The target was dynein light chain roblock, more properly written roadblock, a small subunit of the eukaryotic dynein motor. Its binding site combined helix, strand and loop residues, mixing leucines with charged and polar side chains.

Target sequence: MTAVNEVEEAVKRINSHKGVLGVLIINNEGIPIKTTLENAETVQHAALITHFARKARAVVTALDPTNELTFLRVRSKSHEIMIAPDKDYTLVVLQNPA

Starting antibody Fv: VH: QVQLQESGPGLVKPSETLSLTCTVSGFSVSTRPKHWVRQAPGKGLEWLGVIYNDGDAEYNTPFTSRLTISVDTSKNQFSLKLSSVTAADTAVYYCARITLDGVLHWGQGTLVTVSS VL: EIVLTQSPDFQSVTPKEKVTITCRASQSVESRLHWYQQKPDQSPKLLIKHADTLESGIPSRFSGSGSGTDFTLTINSLEAEDAATYYCQQTYSDIYTFGQGTKLEIK

Predicted complex (target, then binder):
């Protein structure tokens, strides 16, 4: 089983969860690898979330250089964005907050 | 761009099954919850049900015994079947899907008349 | 099931007047309450999302307010084209519901 197949199965499994609106996986350079979003949504989310996660990591490291960002959750009026960085990619899940 | 289009017979006989299909373009039918809403002539809007990405469905209480919502991923479509129809089921039927803003994006609607 | 009750059911209104329509939910829907306008023989059109956020392209004379159980749609200077039926809708629960509608007619 290749790493691509593992990512595809993970996206399928996450996308099946009730309340999930979208799944996006981006590489360390912020390039989308897999997405369930529309093309324009994918480009915009990948760019903005990459920038946001870098800022969040900088905060965590500035407060304690031995620490590491592992998870972000952002809730807005319309939905929730979950961001899980990993060494090879970043997983992004958009979901209904309820 | 995302579009939803309802299709099906405009006339259905009483006691038969009303069957409608929503054809979607601009997104995969598997990627967001999909809804059906109807409006009888001169009446208010009535939510019928939703089908989730995993194929699980929830129906409005009056319809739980008569309504089935299903997905055909090969055709990028989802469908509504309402059994044992009567004249009370005459309505404009809308398909819809949830947006990232948390609101419904609606199709044009299609009138179905239940008549002998 | 969350029941939405609108008031009034019907109102005859004069152009340029301020019009207020209310929607009461049987339990809290937080801010997951939306307003639609429907003109005869047309599909419903979203006006206000999440209680107070104006949908793109909707005139600024429309506004919404409220949270929890009590919500208001306001038209600050009624135009003749605003004669329509208005519906509130909640998306807080898995089962969506609509209010019964409020019909506005021009005097």
């Amino acid at each position: 089983m290749t790493a691509v197949n593992e990512v595809e199965e993970a996206v399928k499994r996450i996308n099946s969860h009730k309340g999930v609106l979208g799944v996006l996986i981006i590489n360390n350079e912020g390039i989308p690898i897999k997405t369930t979003l529309e093309n324009a949504e994918t480009v915009q989310h990948a760019a903005l979330i990459t920038h946001f996660a870098r800022k969040a990591r900088a905060v965590v490291t500035a407060l304690d250089p031995t620490n590491e960002l592992t998870f972000l959750r952002v809730r807005s009026k319309s939905h929730e964005i979950m961001i899980a960085p990993d060494k090879d990619y970043t997983l992004v899940v958009l979901q209904n907050p309820a | 761009q995302v579009q939803l289009q309802e299709s099906g017979p405009g006339l259905v006989k009483p006691s038969e099954t009303l069957s409608l299909t929503c054809t979607v373009s601009g997104f995969s039918v598997s990627t967001r919850p999909k809804h059906w809403v109807r409006q009888a002539p001169g009446k208010g809007l009535e939510w019928l049900g939703v089908i989730y990405n995993d194929g699980d469905a929830e129906y409005n209480t009056p319809f739980t015994s008569r309504l089935t919502i299903s997905v055909d991923t090969s055709k990028n479509q989802f469908s509504l079947k309402l059994s044992s129809v009567t004249a009370a089921d005459t309505a404009v039927y809308y398909c819809a899907r949830i947006t990232l803003d948390g609101v419904l994006h609606w199709g044009q609607g299609t009138l179905v008349t239940v008549s002998s | 099931e969350i029941v939405l009750t609108q008031s009034p059911d019907f109102q005859s209104v004069t152009p340029k007047e301020k019009v207020t329509i209310t929607c009461r939910a049987s339990q809290s829907v937080e801010s997951r309450l939306h307003w639609y306008q429907q003109k005869p023989d047309q599909s419903p059109k979203l006006l206000i999302k999440h209680a107070d956020t104006l949908e793109s392209g909707i005139p600024s004379r429309f506004s919404g307010s409220g949270s929890g159980t009590d919500f208001t749609l306001t038209i600050n200077s009624l135009e003749a084209e605003d004669a329509a039926t208005y519906y509130c809708q909640q998306t807080y629960s898995d089962i969506y519901t609509f209010g019964q509608g409020t019909k506005l007619e021009i005097k």

Residues were numbered sequentially along each chain; binder residues are marked heavy or light, and unmarked ones belong to the target. All structures were modeled, so every effect on binding was a prediction rather than a measurement. Each step mutated the incumbent, the best design so far.

In step 1, changing heavy Ser30 to Tyr and heavy Arg32 to Thr seemed to hurt predicted binding badly. The serine's backbone had hydrogen-bonded to Asn15, while the arginine had bonded to the Leu21 backbone and formed a salt bridge with Glu41. The variant could not be placed reliably. Short, neutral threonine probably forfeited the arginine's bonds, although the bulky tyrosine may have shared the blame.

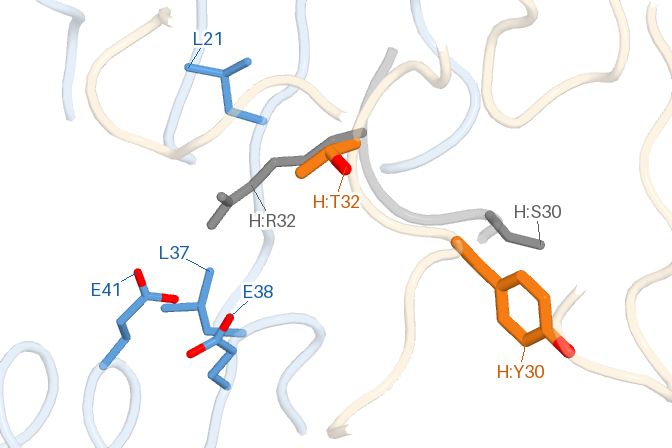
Heavy Arg32 to Thr and heavy Ser30 to Tyr, old side chains in gray and new in orange, with target Leu21, Leu37, Glu38 and Glu41 in blue. Each close-up shows one of several predicted models, with close polar atoms joined by dashes; the description keeps to bonds found in a majority of the models.

Carrying heavy Asn53 to Ser in step 2, the binder about matched the incumbent in predicted affinity. Asparagine had hydrogen-bonded to the Asn15 backbone, whereas the shorter serine only grazed that residue. The bond appeared dispensable, but a tie did not displace the incumbent.

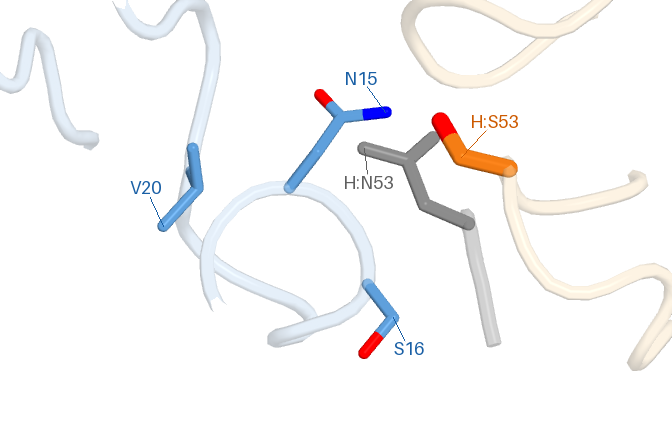
Heavy Asn53 to Ser, with target Asn15, Ser16 and Val20.

Where step 3 changed heavy Arg97 to Thr and light Tyr92 to Trp, computed affinity fell sharply. The arginine had formed a salt bridge with Glu38, and the tyrosine had made no lasting contact. No dependable binding geometry emerged, and the lost charge pair was the likelier cause.

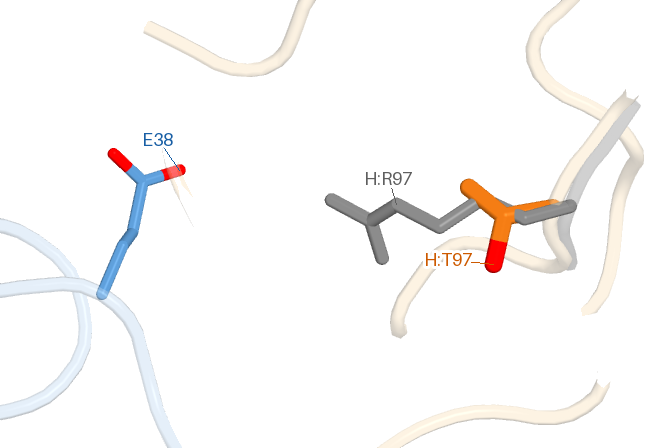
Heavy Arg97 to Thr, with target Glu38.

In terms of predicted binding, heavy Ser30 to Asp with heavy Arg97 to Trp, step 4, was a large setback. The original residues had engaged Asn15 and Glu38, respectively; where their replacements sat was uncertain. Tryptophan offered Glu38 no positive charge, again suggesting that this salt bridge mattered.

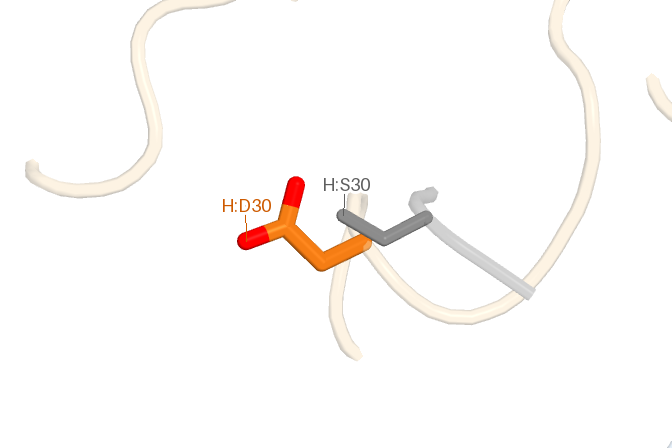
Heavy Ser30 to Asp, with no target residue close enough to draw.

Step 5, heavy Tyr52 to Trp with light Ile95 to Leu, was modeled as probably indistinguishable from the incumbent. Either aromatic ring lay against Lys18, whose long hydrocarbon stem suits such packing, and neither residue at light 95 touched the target consistently. Heavy Asn53 gained packing against Asn15, without evident benefit.

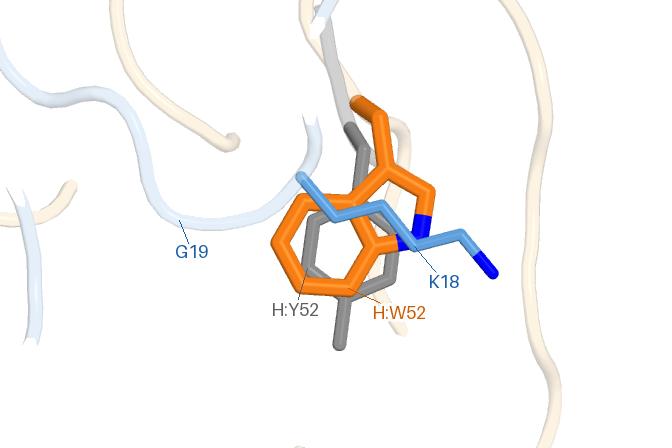
Heavy Tyr52 to Trp, with target Lys18 and Gly19.

Step 6 changed heavy Arg32 to Leu and heavy Asp54 to Ser: a worse predicted binder. The aspartate had rested against Ser16, and the variant's contacts could not be assigned. Leucine could supply neither the arginine's hydrogen bond to Leu21 nor its salt bridge with Glu41, a plausible source of the loss.

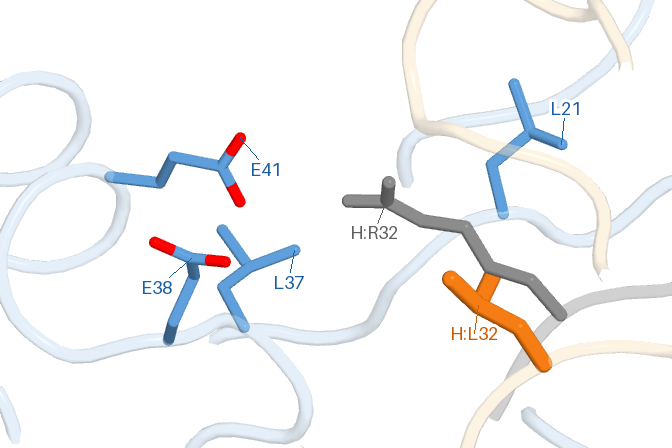
Heavy Arg32 to Leu, with target Leu21, Leu37, Glu38 and Glu41.

In step 7, changing heavy Arg32 to Lys and heavy Tyr52 to Met seemed to harm modeled binding greatly. No trustworthy complex resulted. Lysine kept the charge but lacked the branched guanidinium group that probably let arginine reach Leu21 and Glu41 together. Removing the ring beside Lys18 may also have contributed.

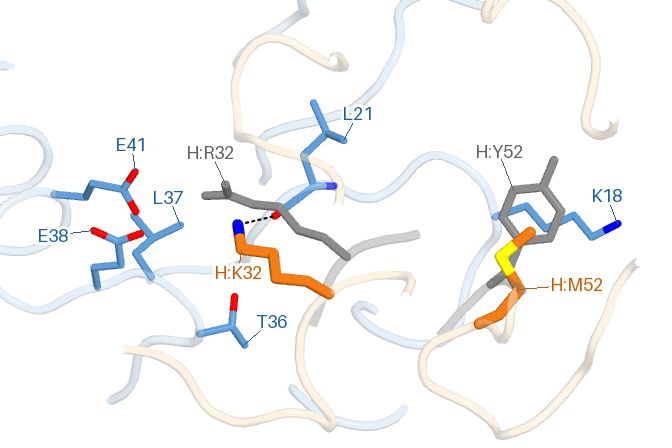
Heavy Arg32 to Lys and heavy Tyr52 to Met, with target residues including Lys18, Leu21 and Glu41.

Carrying heavy Asp54 to Asn and light His50 to Gln in step 8, the binder was predicted to hold the target more strongly, and it replaced the starting design as incumbent. Heavy 54 still packed against Ser16, and light 50 against Lys77 and Ser78. These unchanged contacts did not explain the gain.

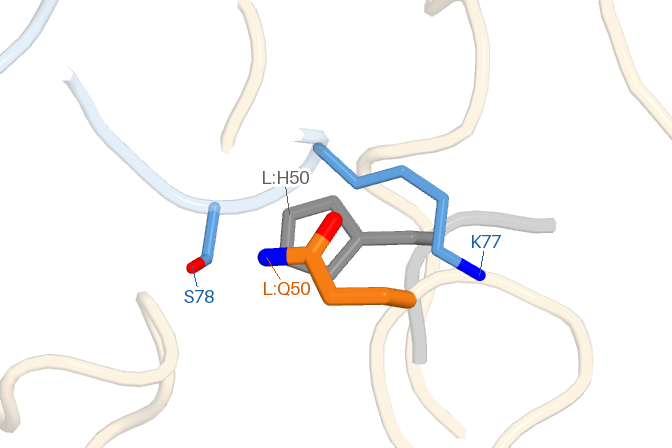
Light His50 to Gln, with target Lys77 and Ser78.

Where step 9 changed light Glu30 to Asp and light Gln50 to His, expected affinity was preserved. Neither acid made a persistent contact, and histidine packed against Lys77 and Ser78 as glutamine had, although light Arg32 lost a hydrogen bond to the Ser78 backbone. The glutamine thus looked inessential, but it stayed.

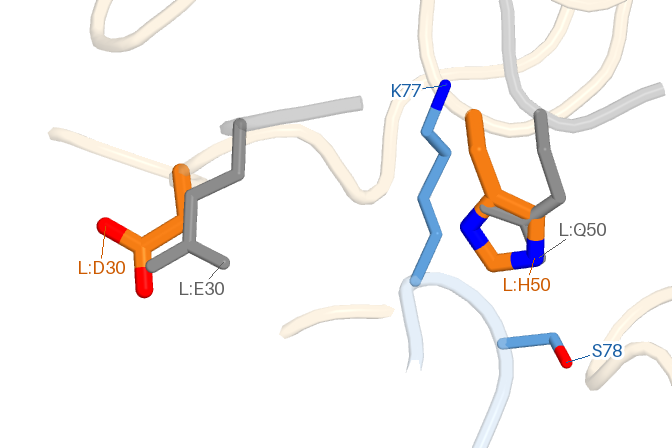
Light Gln50 to His and light Glu30 to Asp, with target Lys77 and Ser78.

For computed binding, heavy Asn53 to His in step 10 was a move backward. In this incumbent, asparagine hydrogen-bonded to both the backbone and the side chain of Asn15. Histidine kept only the backbone bond and packed against Asn15 and Ser16, while heavy Asn54 gained a bond to the Ser16 backbone. Since serine had been tolerated earlier, the ring's bulk may have mattered more than the lost bond.

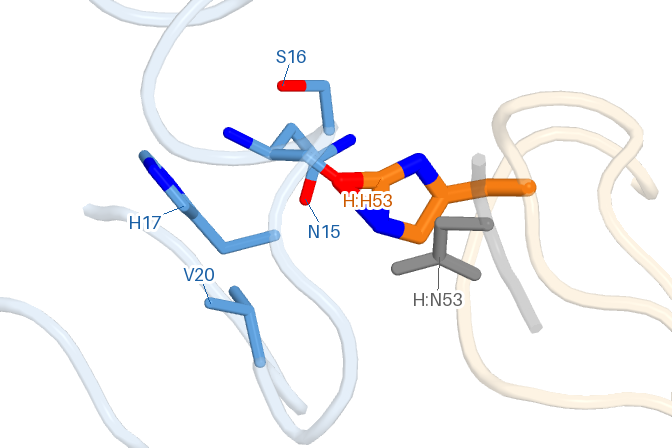
Heavy Asn53 to His, with target Asn15, Ser16, His17 and Val20.

Step 11, heavy Gly102 to Thr with light Ser31 to Glu, was predicted to bind about as tightly as the incumbent. Glycine had only brushed Ser78; threonine hydrogen-bonded to its backbone and packed against Asn96. Light Arg32 meanwhile traded its Ser78 bond for one to Asn96, and light 31 still scarcely reached Lys77. The polar contacts had apparently been rearranged without net gain.

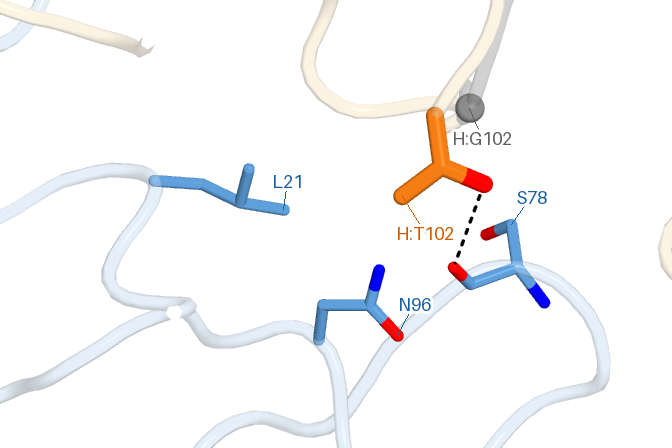
Heavy Gly102 to Thr, with target Leu21, Ser78 and Asn96.

Step 12 changed heavy Asp101 to Gln: a far worse binder by prediction. The aspartate had hardly touched Ser78, yet the variant had no reliable placement, so direct contacts could not account for the loss. The aspartate may have helped shape the heavy CDR3 loop.

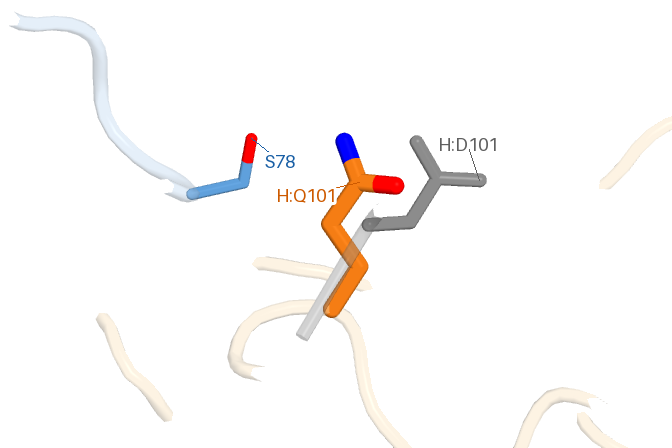
Heavy Asp101 to Gln, laid onto the earlier design's pose, with target Ser78.

In step 13, changing heavy Asn54 to Ser and light Gln50 to His seemed to do nothing to predicted affinity. Packing against Ser16, Lys77 and Ser78 persisted, while light Arg32 again lost its Ser78 bond. This variant differed from the starting design only at heavy 54, yet matched the incumbent, suggesting that step 8 had profited from removing the negative charge there.

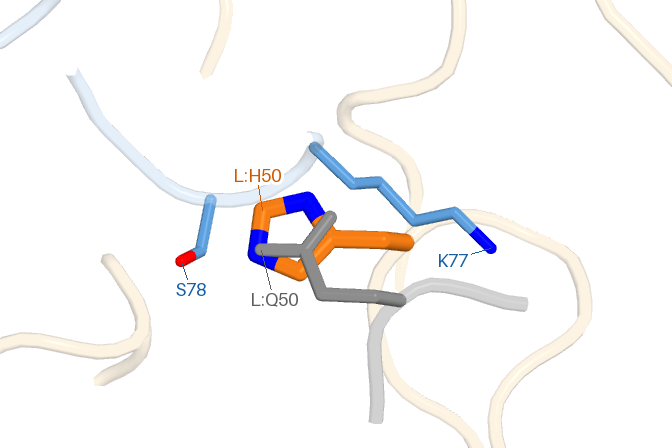
Light Gln50 to His, with target Lys77 and Ser78.

Carrying light Thr91 to Asn in step 14, the binder formed a modeled interaction about as strong as the incumbent's. Neither side chain engaged the target steadily, which probably explained the indifference.

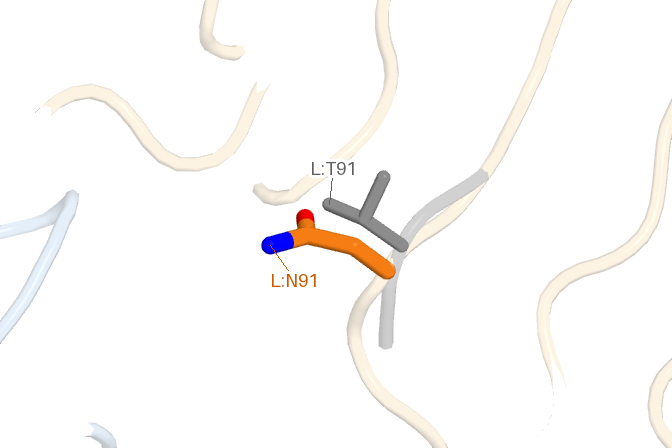
Light Thr91 to Asn, with no target residue near enough to show.

Where step 15 changed heavy Arg32 to His and light Arg32 to Lys, predicted affinity slipped. Histidine lost the bonds to Leu21 and Glu41 and merely skimmed Leu21 and Thr36. The light arginine had bonded to the Lys77 and Ser78 backbones and packed against Pro97; lysine made only glancing contact with Lys77, Ser78 and Asn96. Either loss of arginine's reach and multiple hydrogen-bond donors could have been responsible.

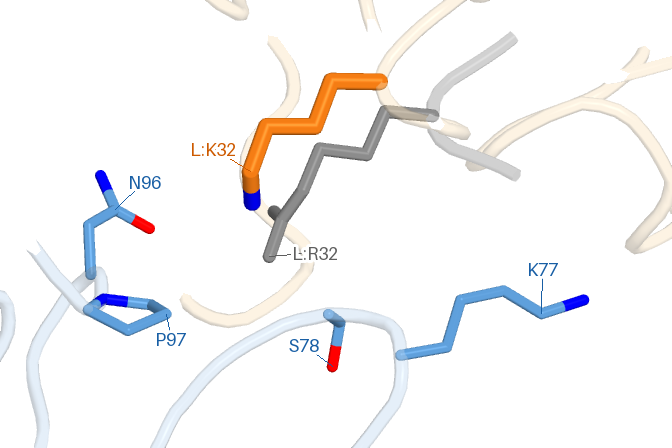
Light Arg32 to Lys, with target Lys77, Ser78, Asn96 and Pro97.

In terms of expected binding, heavy Leu100 to Lys with light Thr53 to Tyr, step 16, was a major loss. The leucine had nestled among Leu21, Leu37, Glu41 and Leu94, its backbone bonded to His79, while the threonine had only just reached Lys77. The variant's position was unresolved. Burying a charge among leucines was the likelier fault, although the tyrosine was not tested alone.

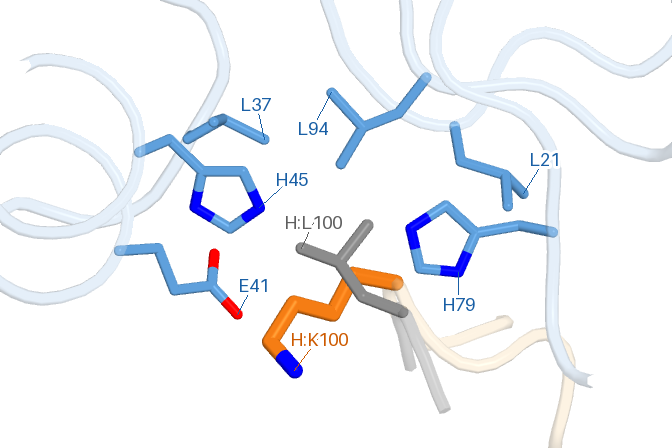
Heavy Leu100 to Lys, with target Leu21, Leu37, Glu41, His45, His79 and Leu94.

Step 17, heavy Gly102 to Ile, was modeled as probably tighter and became the incumbent. In place of glycine's faint contact with Ser78, isoleucine packed against Leu21 and Asn96. Light Arg32 gained a hydrogen bond to Asn96 and lost its packing against Pro97. Threonine at heavy 102 had not packed against Leu21, so covering that nonpolar surface plausibly made the difference.

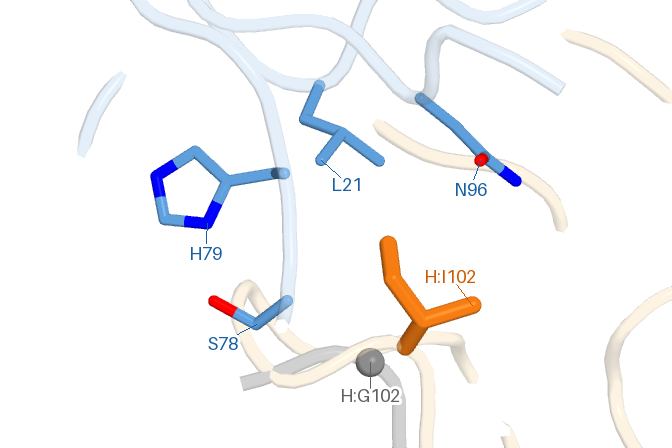
Heavy Gly102 to Ile, with target Leu21, Ser78, His79 and Asn96.

Step 18 changed heavy Val103 to Thr and light Ile95 to Leu: a better predicted binder, and the new incumbent. Neither position held a stable target contact before or after, so the effect was presumably indirect. The light mutation had also appeared in the neutral step 5, which hinted at the threonine without isolating it.

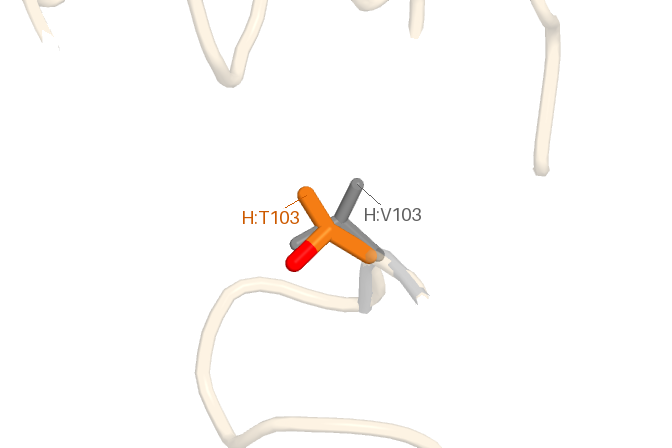
Heavy Val103 to Thr, with no target residue close enough to draw.

This incumbent was the best design overall, with predicted binding far better than at the start. It carried heavy Asp54 to Asn, heavy Gly102 to Ile, heavy Val103 to Thr, light His50 to Gln and light Ile95 to Leu.

Final sequence: VH: QVQLQESGPGLVKPSETLSLTCTVSGFSVSTRPKHWVRQAPGKGLEWLGVIYNNGDAEYNTPFTSRLTISVDTSKNQFSLKLSSVTAADTAVYYCARITLDITLHWGQGTLVTVSS VL: EIVLTQSPDFQSVTPKEKVTITCRASQSVESRLHWYQQKPDQSPKLLIKQADTLESGIPSRFSGSGSGTDFTLTINSLEAEDAATYYCQQTYSDLYTFGQGTKLEIK

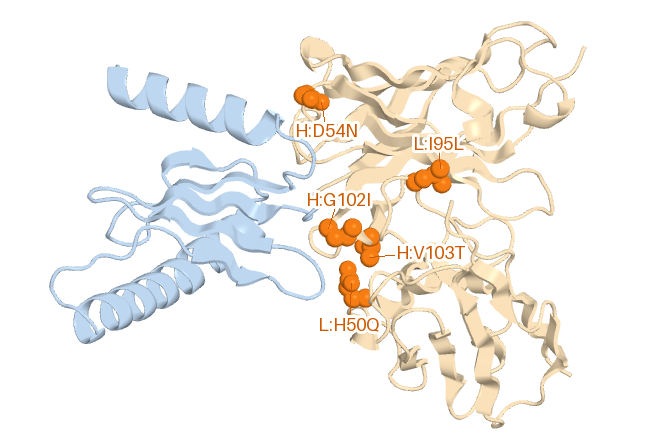
The whole final complex, target in pale blue and binder in pale orange, with side chains that differ from the start as orange spheres.

Against this target, the predictions favored a nonpolar center surrounded by complementary charges. Heavy Ile98, heavy Leu100 and heavy Ile102 covered Leu21, with heavy Leu100 also reaching Leu94. Arginines at heavy 32 and heavy 97 paired with Glu41 and Glu38, and light Arg32 hydrogen-bonded to Ser78 and Asn96. Acids met the target's lysines, heavy Glu58 and light Asp94 at Lys18 and light Asp52 at Lys77, although these were never varied.

The models also favored compact, neutral polar residues at heavy 53 and 54, facing Asn15 and Ser16, and accepted tyrosine or tryptophan at heavy 52. They argued against histidine at heavy 53 and glutamine in place of heavy Asp101. On the weaker evidence of paired mutations, they also discouraged replacing any of the three interface arginines or putting a charge at heavy 100.